An aspartate on a helix, flanked by a glutamate and lying near a run of small and nonpolar side chains, marks this site on a protein-tyrosine-phosphatase from Pseudomonadota. The binder is a nanobody, numbered sequentially along its chain. Every structure and outcome described here comes from computation, with no experimental measurement behind it.

Target sequence: MHTHPSDLLSLAAPAGGLILTPCPGSKELDTENALKQLKAAGASAVITLMPEAEMASNAVTDLPTLCAQNGLQWFHLPIEDDHAPAEDFAASWQAQRVAVHRLLDAGKRIAVHCKGGSGRTGLMAAQILVERGYTKEDALAAVKALRPKALSLAAHQDYLARLPVAA

Starting binder: EVQLQESGGGLVQAGGSLRLSCAASGRTSSIKFMGWFRQAPGKEREFVAEIYVSGSRGYYADSVKGRFTISRDNAKNTVYLQMNSLKPEDTAVYYCAANLSLFGRDYYWGQGTQVTVSS

The two are predicted to dock like this:
């Protein structure tokens, strides 16, 4: 098998989409070849949800360099595994969310990954959908259609429940 | 299956207005987004506007922002496209579209209604 797995969550037209995927380099392909496949699937950017220590443990600290070399914008939005997003995520998201939404408004696709591409990845996708006007129920349904085990952790459910609803 | 019926097309002078309507029937509870695409002769069908059924938020192509407004009658499974400040470039067949997917593009289409904007 020579493919890096991914699934596209298409947003309401004319916006682009979110490519839900496990960590590049964590499957059959090395990191750069996984990124090239994500680019070929239409990704313009990559969101990494793994904190720096987790990136080191998984030998993917070169993600920002490899993204730049392959024409992919890199966003780092760390969420500790099995935890709700914390203040470091909130600060990082506050700094980067306008750029993320602008890419989506322009019809671009953004790859979103954690280690396994399900729990934290699904939570980030749900947050983006809610910010783009989806109800929480529909955001949950869209994410679970592609990642059935996402949003199963109580901390993630509580975080989603507390998100402000976009007007 | 979902059936879509457009109405309101016609001939109008540049600068004028038209209002399109689209009524949905059949499995309407499955519809997630409703809106319009258009197709001019020799061109690919292009997105115009769409409304999220569970909310009131409209989404628009850049070429129509500020001139077109999409709205929905919650009780009747009907969407409307108010087209103001029409230009000859808006001339096309306008197709009502219903997307049944929150995460993909699963469209049902109407038969289309002609809009012709004369200069």
């Amino acid at each position: 098998m020579h493919t890096h797995p991914s699934d596209l969550l298409s947003l309401a037209a004319p916006a682009g989409g979110l490519i839900l995927t496990p960590c590049p380099g964590s499957k059959e392909l090395d990191t750069e070849n996984a990124l090239k496949q994500l680019k070929a699937a239409g990704a313009s950017a990559v969101i990494t949800l793994m904190p720096e220590a987790e990136m080191a443990s998984n030998a993917v600290t070169d993600l920002p360099t490899l993204c730049a070399q392959n024409g992919l914008q890199w966003f780092h939005l760390p969420i500790e595994d099995d935890h709700a997003p914390a203040e470091d995520f909130a600060a990082s998201w506050q700094a980067q969310r306008v750029a993320v939404h602008r890419l989506l408004d322009a019809g671009k696709r953004i790859a979103v990954h954690c280690k396994g591409g399900s729990g934290r990845t699904g939570l980030m996708a749900a947050q983006i959908l809610v910010e783009r006007g989806y109800t929480k129920e529909d955001a949950l349904a869209a994410v679970k259609a592609l990642r059935p085990k996402a949003l199963s952790l109580a901390a993630h459910q509580d975080y989603l429940a507390r998100l402000p609803v976009a007007a | 299956e979902v059936q879509l019926q457009e109405s309101g097309g016609g001939l109008v002078q540049a600068g004028g207005s038209l209002r399109l309507s689209c009524a949905a029937s059949g499995r309407t509870s499955s519809i997630k987004f409703m809106g319009w695409f258009r197709q001019a002769p020799g061109k690919e069908r292009e997105f115009v506007a769409e409304i999220y059924v569970s909310g009131s938020r409209g989404y628009y192509a850049d070429s129509v922002k500020g001139r077109f407004t999409i709205s929905r009658d919650n009780a009747k499974n009907t969407v409307y496209l108010q087209m103001n400040s029409l230009k000859p470039e808006d001339t096309a067949v306008y197709y009502c579209a219903a997307n049944l997917s929150l995460f993909g593009r699963d469209y049902y289409w109407g038969q289309g209604t002609q809009v012709t904007v004369s200069s």

The aspartate is Asp138. At the outset, the binder's CDR2 meets it and the target's Arg132 to Thr135 loop, while CDR3 lies along the target's N-terminal segment and the helix bearing Ala142, Ala145 and Leu146. Each candidate is built from and compared with the reference, the best design so far.

## Candidate 1

R57L and L102V bring a large predicted loss in complex formation. In the reference, CDR2's Arg57 rests against target Arg132 and hydrogen-bonds to its backbone, while CDR3's Leu102 packs on target Tyr134, Asp138 and Ala142. Leucine has no side-chain donor and valine has less reach. Either could matter, but no reliable pose emerges to distinguish them.

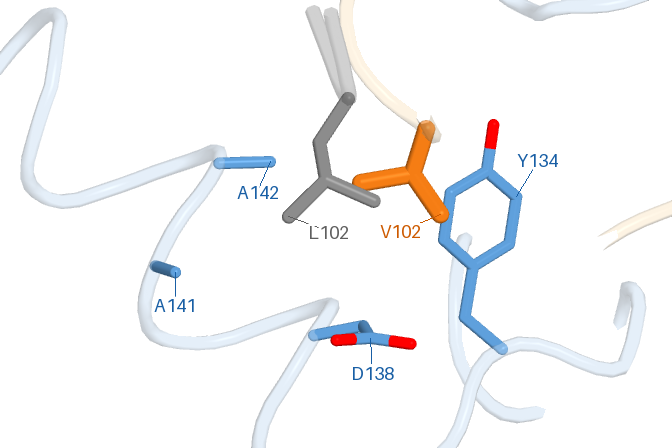
L102V beside target Tyr134, Asp138 and Ala142, with the old side chain gray, the new one orange and target residues blue. The close-ups each come from a single predicted structure, whose polar contacts are dashed; the discussion ignores those that don't recur across predictions.

## Candidate 2

Under S54R and F103I, predicted affinity moves upward. In CDR2, Ser54's hydrogen bond to target Asp138 becomes a salt bridge from Arg54. In CDR3, Ile103 keeps phenylalanine's backbone hydrogen bond with target Ser10 and its packing on Ala142, Ala145 and Leu146, though it loses Leu9. Charge pairing is a plausible explanation, without being isolated. Both edits enter the reference.

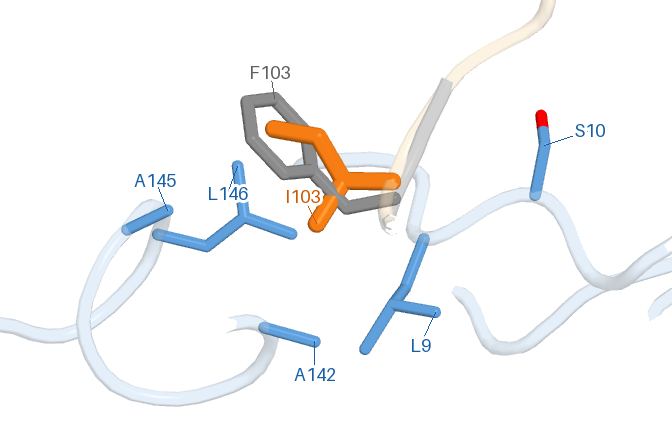
F103I among target Leu9, Ser10, Ala142, Ala145 and Leu146.

## Candidate 3

For the binder carrying Y52W and Y59F, modelled association is strongly disfavored. CDR2's Tyr52 packs on target Gly133, Tyr134 and Asp138 and hydrogen-bonds to Thr135 and Asp138; Tyr59 bonds to the target's Arg132 backbone. Both replacements remain aromatic but lack the hydroxyl, and tryptophan adds bulk, which may be why the candidate finds no dependable pose.

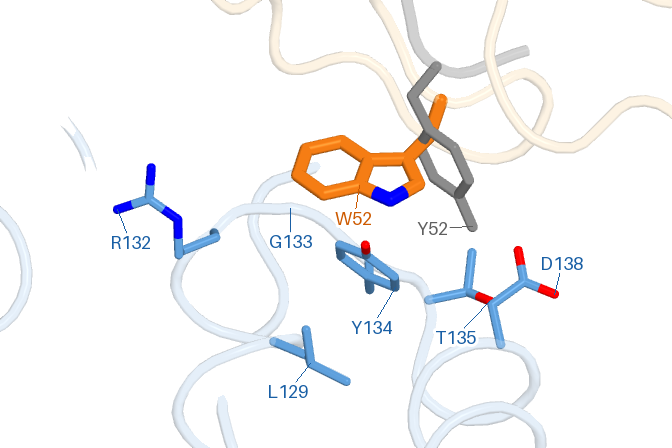
Y52W near target Gly133, Tyr134, Thr135 and Asp138.

## Candidate 4

Following E50S and G104Y, the predicted complex is about equally stable. CDR2's Glu50 hydrogen-bonds to the backbone of target Ala13, which the shorter serine only grazes. CDR3's position 104 just brushes target Ser10 as glycine or tyrosine. Binder Arg105 gains packing while Arg57, Tyr59 and Ile103 shed contacts, so the changes may offset one another. Neither edit is kept.

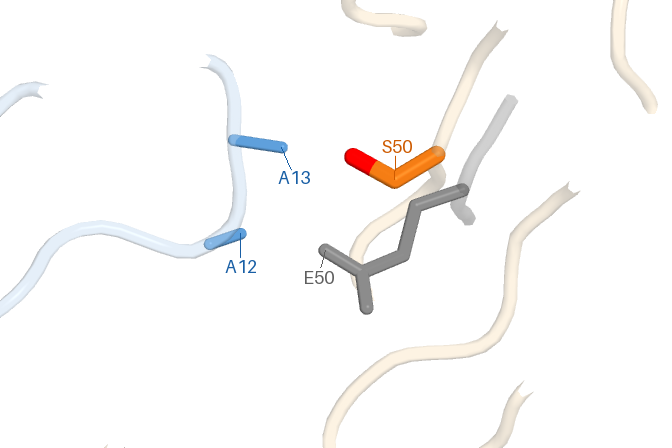
E50S next to target Ala12 and Ala13.

## Candidate 5

With Y59T and R105E, predicted binding goes sharply down, and no convincing pose remains. Threonine is probably too short to reach the target's Arg132 backbone as Tyr59 does. CDR3's Arg105 hydrogen-bonds to the backbone at target Leu11 and Ala15, and glutamate cannot donate to carbonyls in its place.

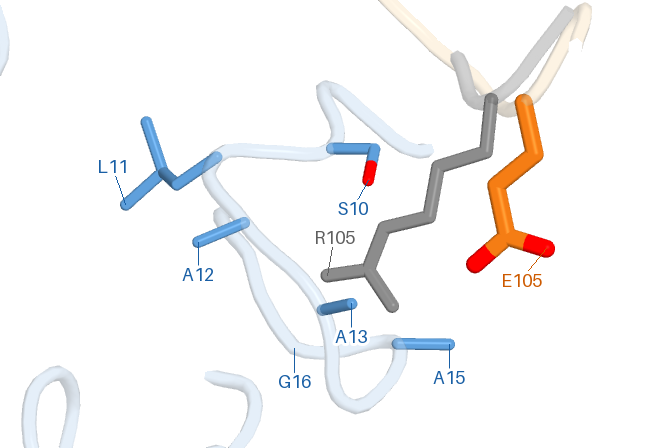
R105E beside target Ser10, Leu11, Ala13 and Ala15.

## Candidate 6

L100D, G104R and D106N, all in CDR3, yield a predicted gain in complex formation. Binder positions 100 and 106 make no lasting target contact before or after, and Arg104, like glycine, only skims target Ser10. The contacts do not explain the gain. All three edits are carried forward.

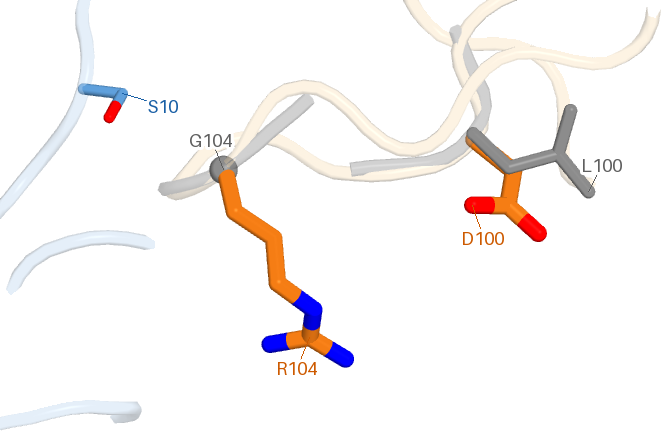
G104R and L100D, with target Ser10.

## Candidate 7

Under I103N and R105Y, computed affinity falls steeply, with no trustworthy pose. Asparagine offers a polar amide to the target's Leu9, Ala142, Ala145 and Leu146, where the reference packs Ile103. Tyrosine lacks the flexible guanidinium with which Arg105 binds the target backbone. Either mismatch could be responsible.

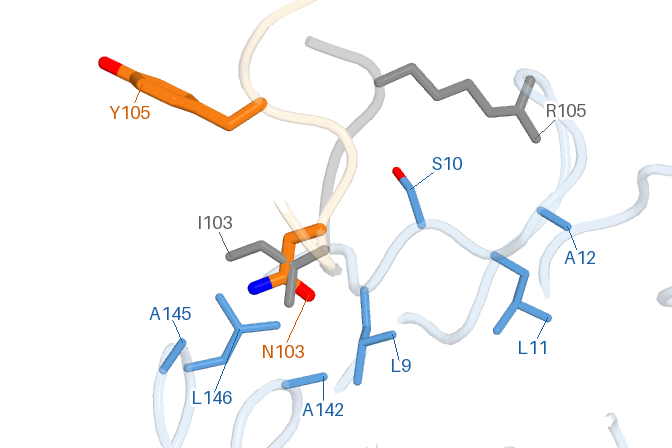
I103N and R105Y near target Leu9, Leu11, Ala142 and Leu146.

## Candidate 8

With Y52I and L102E, predicted association is heavily disfavored, and the binder cannot be placed reliably. Isoleucine lacks the ring and hydroxyl that Tyr52 presents to the target's Gly133 to Asp138 stretch. Glutamate puts a negative charge where Leu102 packs on target Asp138, inviting repulsion.

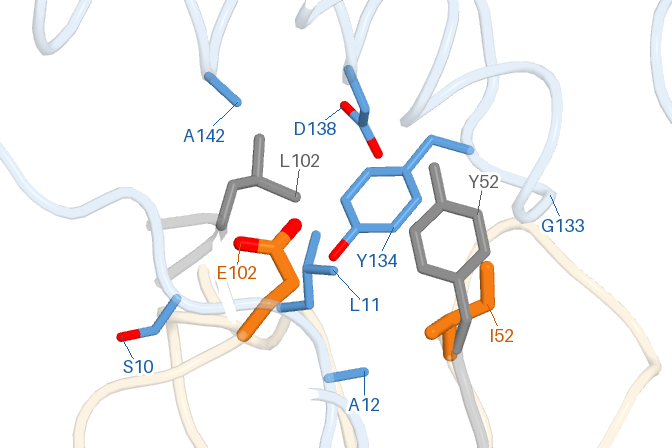
L102E and Y52I, overlaid on the reference pose, near target Gly133, Tyr134, Asp138 and Ala142.

## Candidate 9

Following F33L, Y52I and L102G, the modelled complex is much less stable. CDR1's Phe33 covers target Ala12 and Tyr134, and the binder's Tyr52 and Leu102 also lean on Tyr134. Shrinking all three probably strips away that shared packing, although the pose is too uncertain to show it.

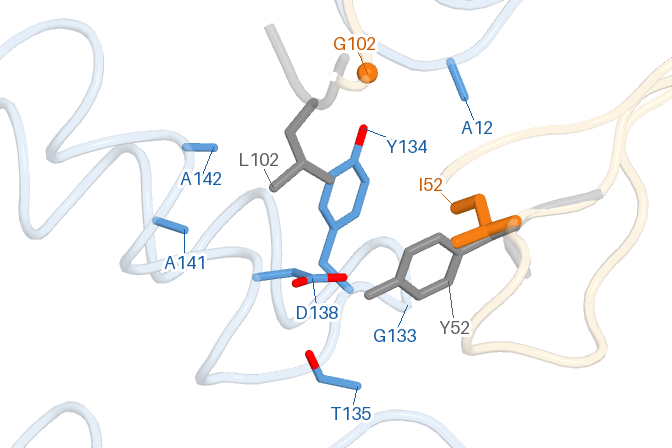
Y52I and L102G, overlaid on the reference pose, near target Tyr134, Thr135, Asp138 and Ala142.

## Candidate 10

With F33D and R54K, expected binding drops greatly. Asp33 scarcely reaches target Tyr134 and loses phenylalanine's packing on Ala12. In the current reference, Arg54 forms salt bridges with target Glu137 and Asp138; lysine keeps only the latter. Binder Lys32 now pairs with Asp138, and the backbone bond to target Ser10 passes from Ile103 to Leu102. These shifts suggest a binder that sits differently and less well.

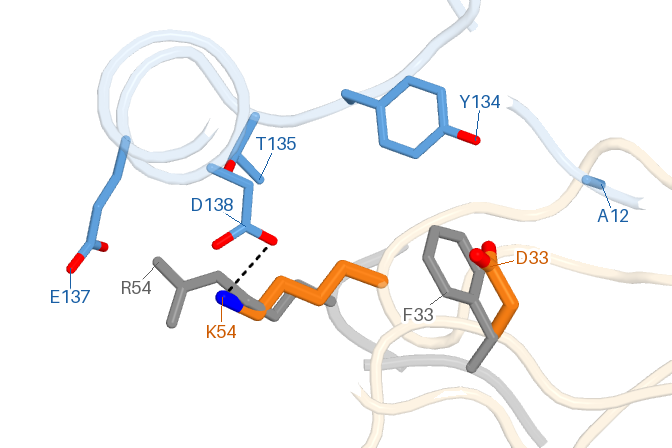
R54K and F33D near target Ala12, Tyr134, Glu137 and Asp138.

## Candidate 11

R54S, I103F and R104S cause a large predicted loss in complex formation, leaving no credible pose. Serine gives up Arg54's salt bridges to target Glu137 and Asp138, and another positive charge goes from beside target Ser10. Yet the starting binder docks with both Ser54 and Phe103, so the earlier contacts do not fully explain a loss this large.

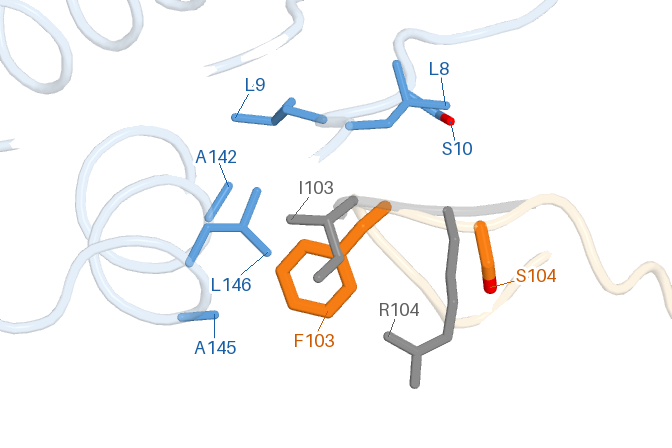
I103F and R104S near target Leu9, Ser10, Ala142 and Leu146.

## Candidate 12

Under G55R and S56N in CDR2, predicted affinity rises. Gly55 has no stable target contact, whereas Arg55 packs on target Thr135 and hydrogen-bonds to the backbone of Gly133 and Ala166. Asn56, like serine, stays uninvolved. Binder Arg57 adds a bond to the backbone of the target's terminal Ala167, while Leu102 loses its packing on Tyr134. The new hold on the target's tail is the likeliest explanation, though the edits are not separated. Both join the reference.

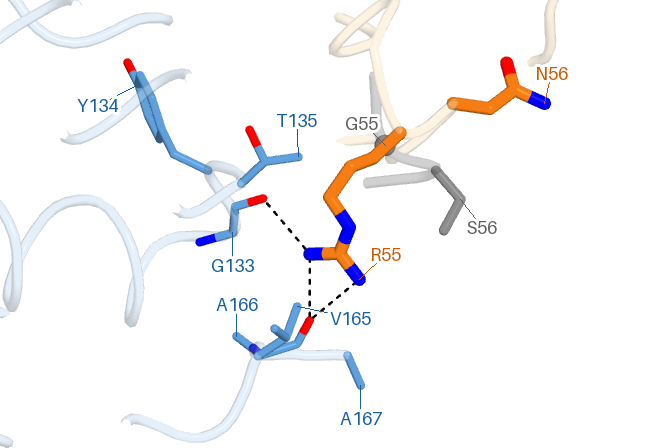
G55R and S56N near target Gly133, Thr135, Ala166 and Ala167.

## Candidate 13

For the binder carrying Y52F and Y59L, computed association is strongly disfavored, with no settled pose. Phenylalanine preserves Tyr52's ring but not the hydroxyl serving target Thr135 and Asp138. Leucine cannot replace Tyr59's bond to the target's Arg132 backbone. As in candidate 3, at least one hydroxyl seems important.

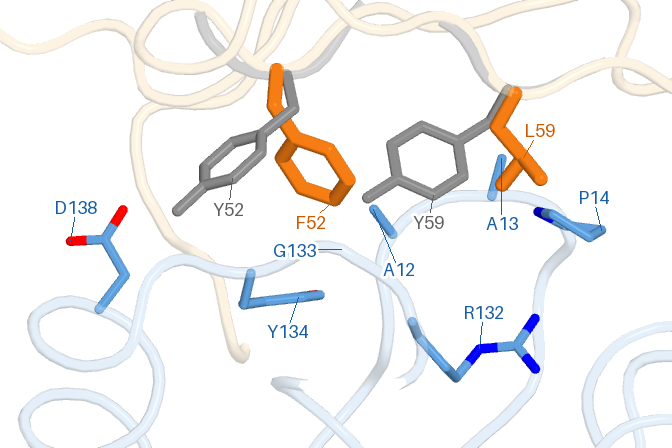
Y52F and Y59L, overlaid on the reference pose, near target Arg132, Gly133, Tyr134 and Asp138.

## Candidate 14

Following R54E and R105G, the predicted complex is far less stable. Glu54 makes only glancing contact with target Thr135 and Asp138, plausibly repelled by the carboxylates that arginine pairs with. Gly105 forfeits arginine's bonds to the target backbone, by now at Leu11 and Gly16. Binder Lys32 pairs with Asp138, but Glu50 and Ile103 lose their hydrogen bonds to the N-terminal segment.

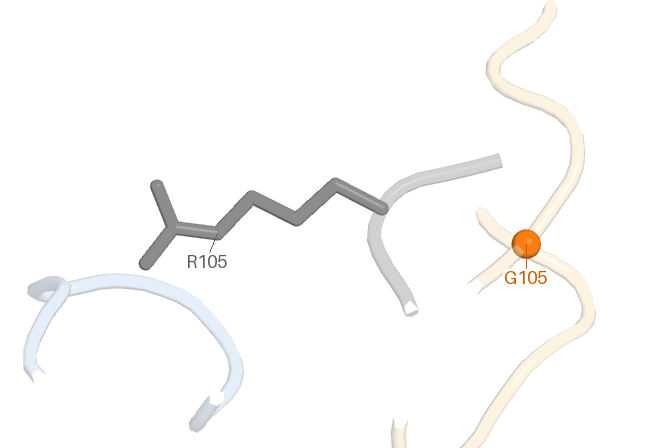
R105G, with the old binder overlaid on the new pose and no target residue near enough to draw.

## Candidate 15

With F33M and R105Y, predicted binding goes far down, and the pose is unresolved. Methionine is nonpolar but lacks the flat face that Phe33 lays on target Ala12 and Tyr134. Tyrosine again removes the guanidinium that binds the target's N-terminal loop. Neither edit can be blamed alone.

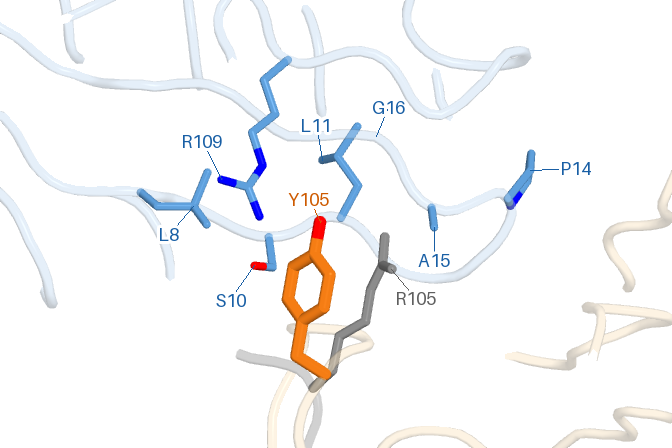
R105Y, overlaid on the reference pose, near target Leu11, Pro14, Ala15 and Gly16.

## Candidate 16

D100L and I103F make essentially no predicted difference to complex formation. Binder position 100 remains clear of the target. Phe103 keeps isoleucine's backbone bond with target Ser10 and packing on Leu9, Ala142 and Leu146, and adds Ala145. This patch appears to accept either side chain. The reference is unchanged.

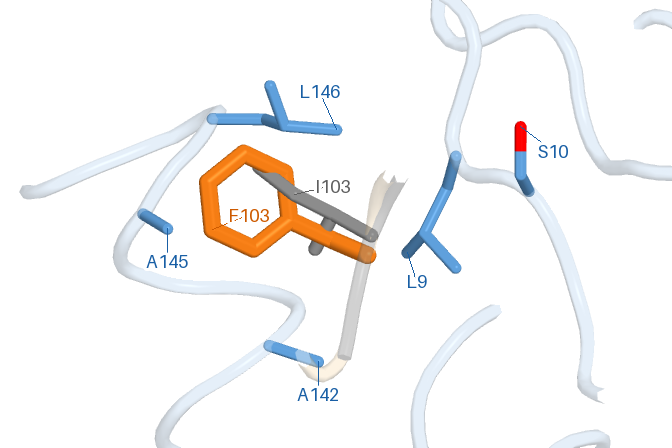
I103F among target Leu9, Ser10, Ala142, Ala145 and Leu146.

## Candidate 17

Under F33I and I103L, modelled affinity moves far downward, with no reliable pose. Both edits conserve nonpolar character, but isoleucine removes the ring facing target Ala12 and Tyr134, and leucine presents different branching to Leu9, Ala142 and Leu146. Since every candidate lacking Phe33 fares poorly, the ring is a reasonable suspect, though leucine is not cleared.

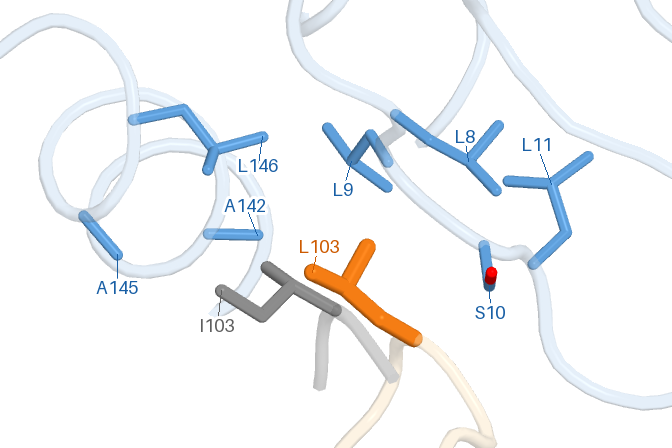
I103L, overlaid on the reference pose, near target Leu9, Ser10, Ala142 and Leu146.

## What the target asks of a binder

The best design is candidate 12, which carries S54R, G55R, S56N, L100D, F103I, G104R and D106N. It is predicted to bind far better than the start, with a confidently modelled interface.

Final binder: EVQLQESGGGLVQAGGSLRLSCAASGRTSSIKFMGWFRQAPGKEREFVAEIYVRRNRGYYADSVKGRFTISRDNAKNTVYLQMNSLKPEDTAVYYCAANDSLIRRNYYWGQGTQVTVSS

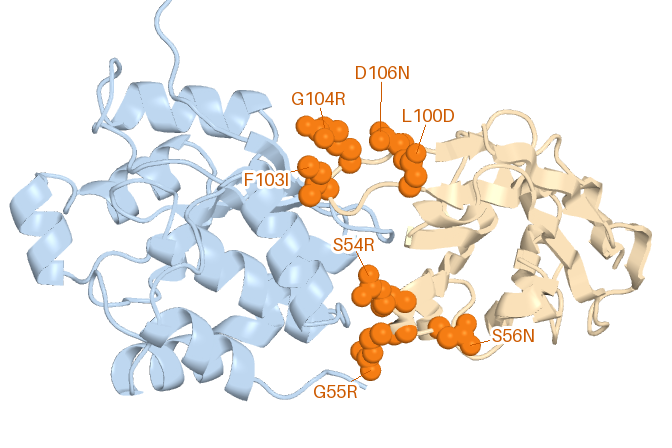
The final complex, with the target pale blue, the binder pale orange and side chains that differ from the start as orange spheres.

The predictions favor an arginine-rich CDR2: Arg54 opposite target Glu137 and Asp138, with Arg55 and Arg57 bonding to the backbone of the Arg132 loop and the C-terminal tail. They favor tyrosines at binder positions 52 and 59, whose hydroxyls can reach that loop and, from 52, Asp138. Arg105 suits the exposed backbone of the target's N-terminal loop.

Nonpolar support comes from the binder's Phe33 on target Ala12 and Tyr134, framework Phe47 on Ala13 and Pro14, and Leu102 against Asp138. Position 103 takes isoleucine or phenylalanine, packing on target Leu9, Ala142 and Leu146 while its backbone pairs with Ser10. Binder positions 50 and 104 appear more permissive.

The predictions disfavor candidates that bring negative charge toward Asp138, put a polar group at 103, or give up the ring at 33, the tyrosines at 52 and 59, or the arginine at 105. Because edits always come in groups, these cautions are firmer for the combinations than for any single position.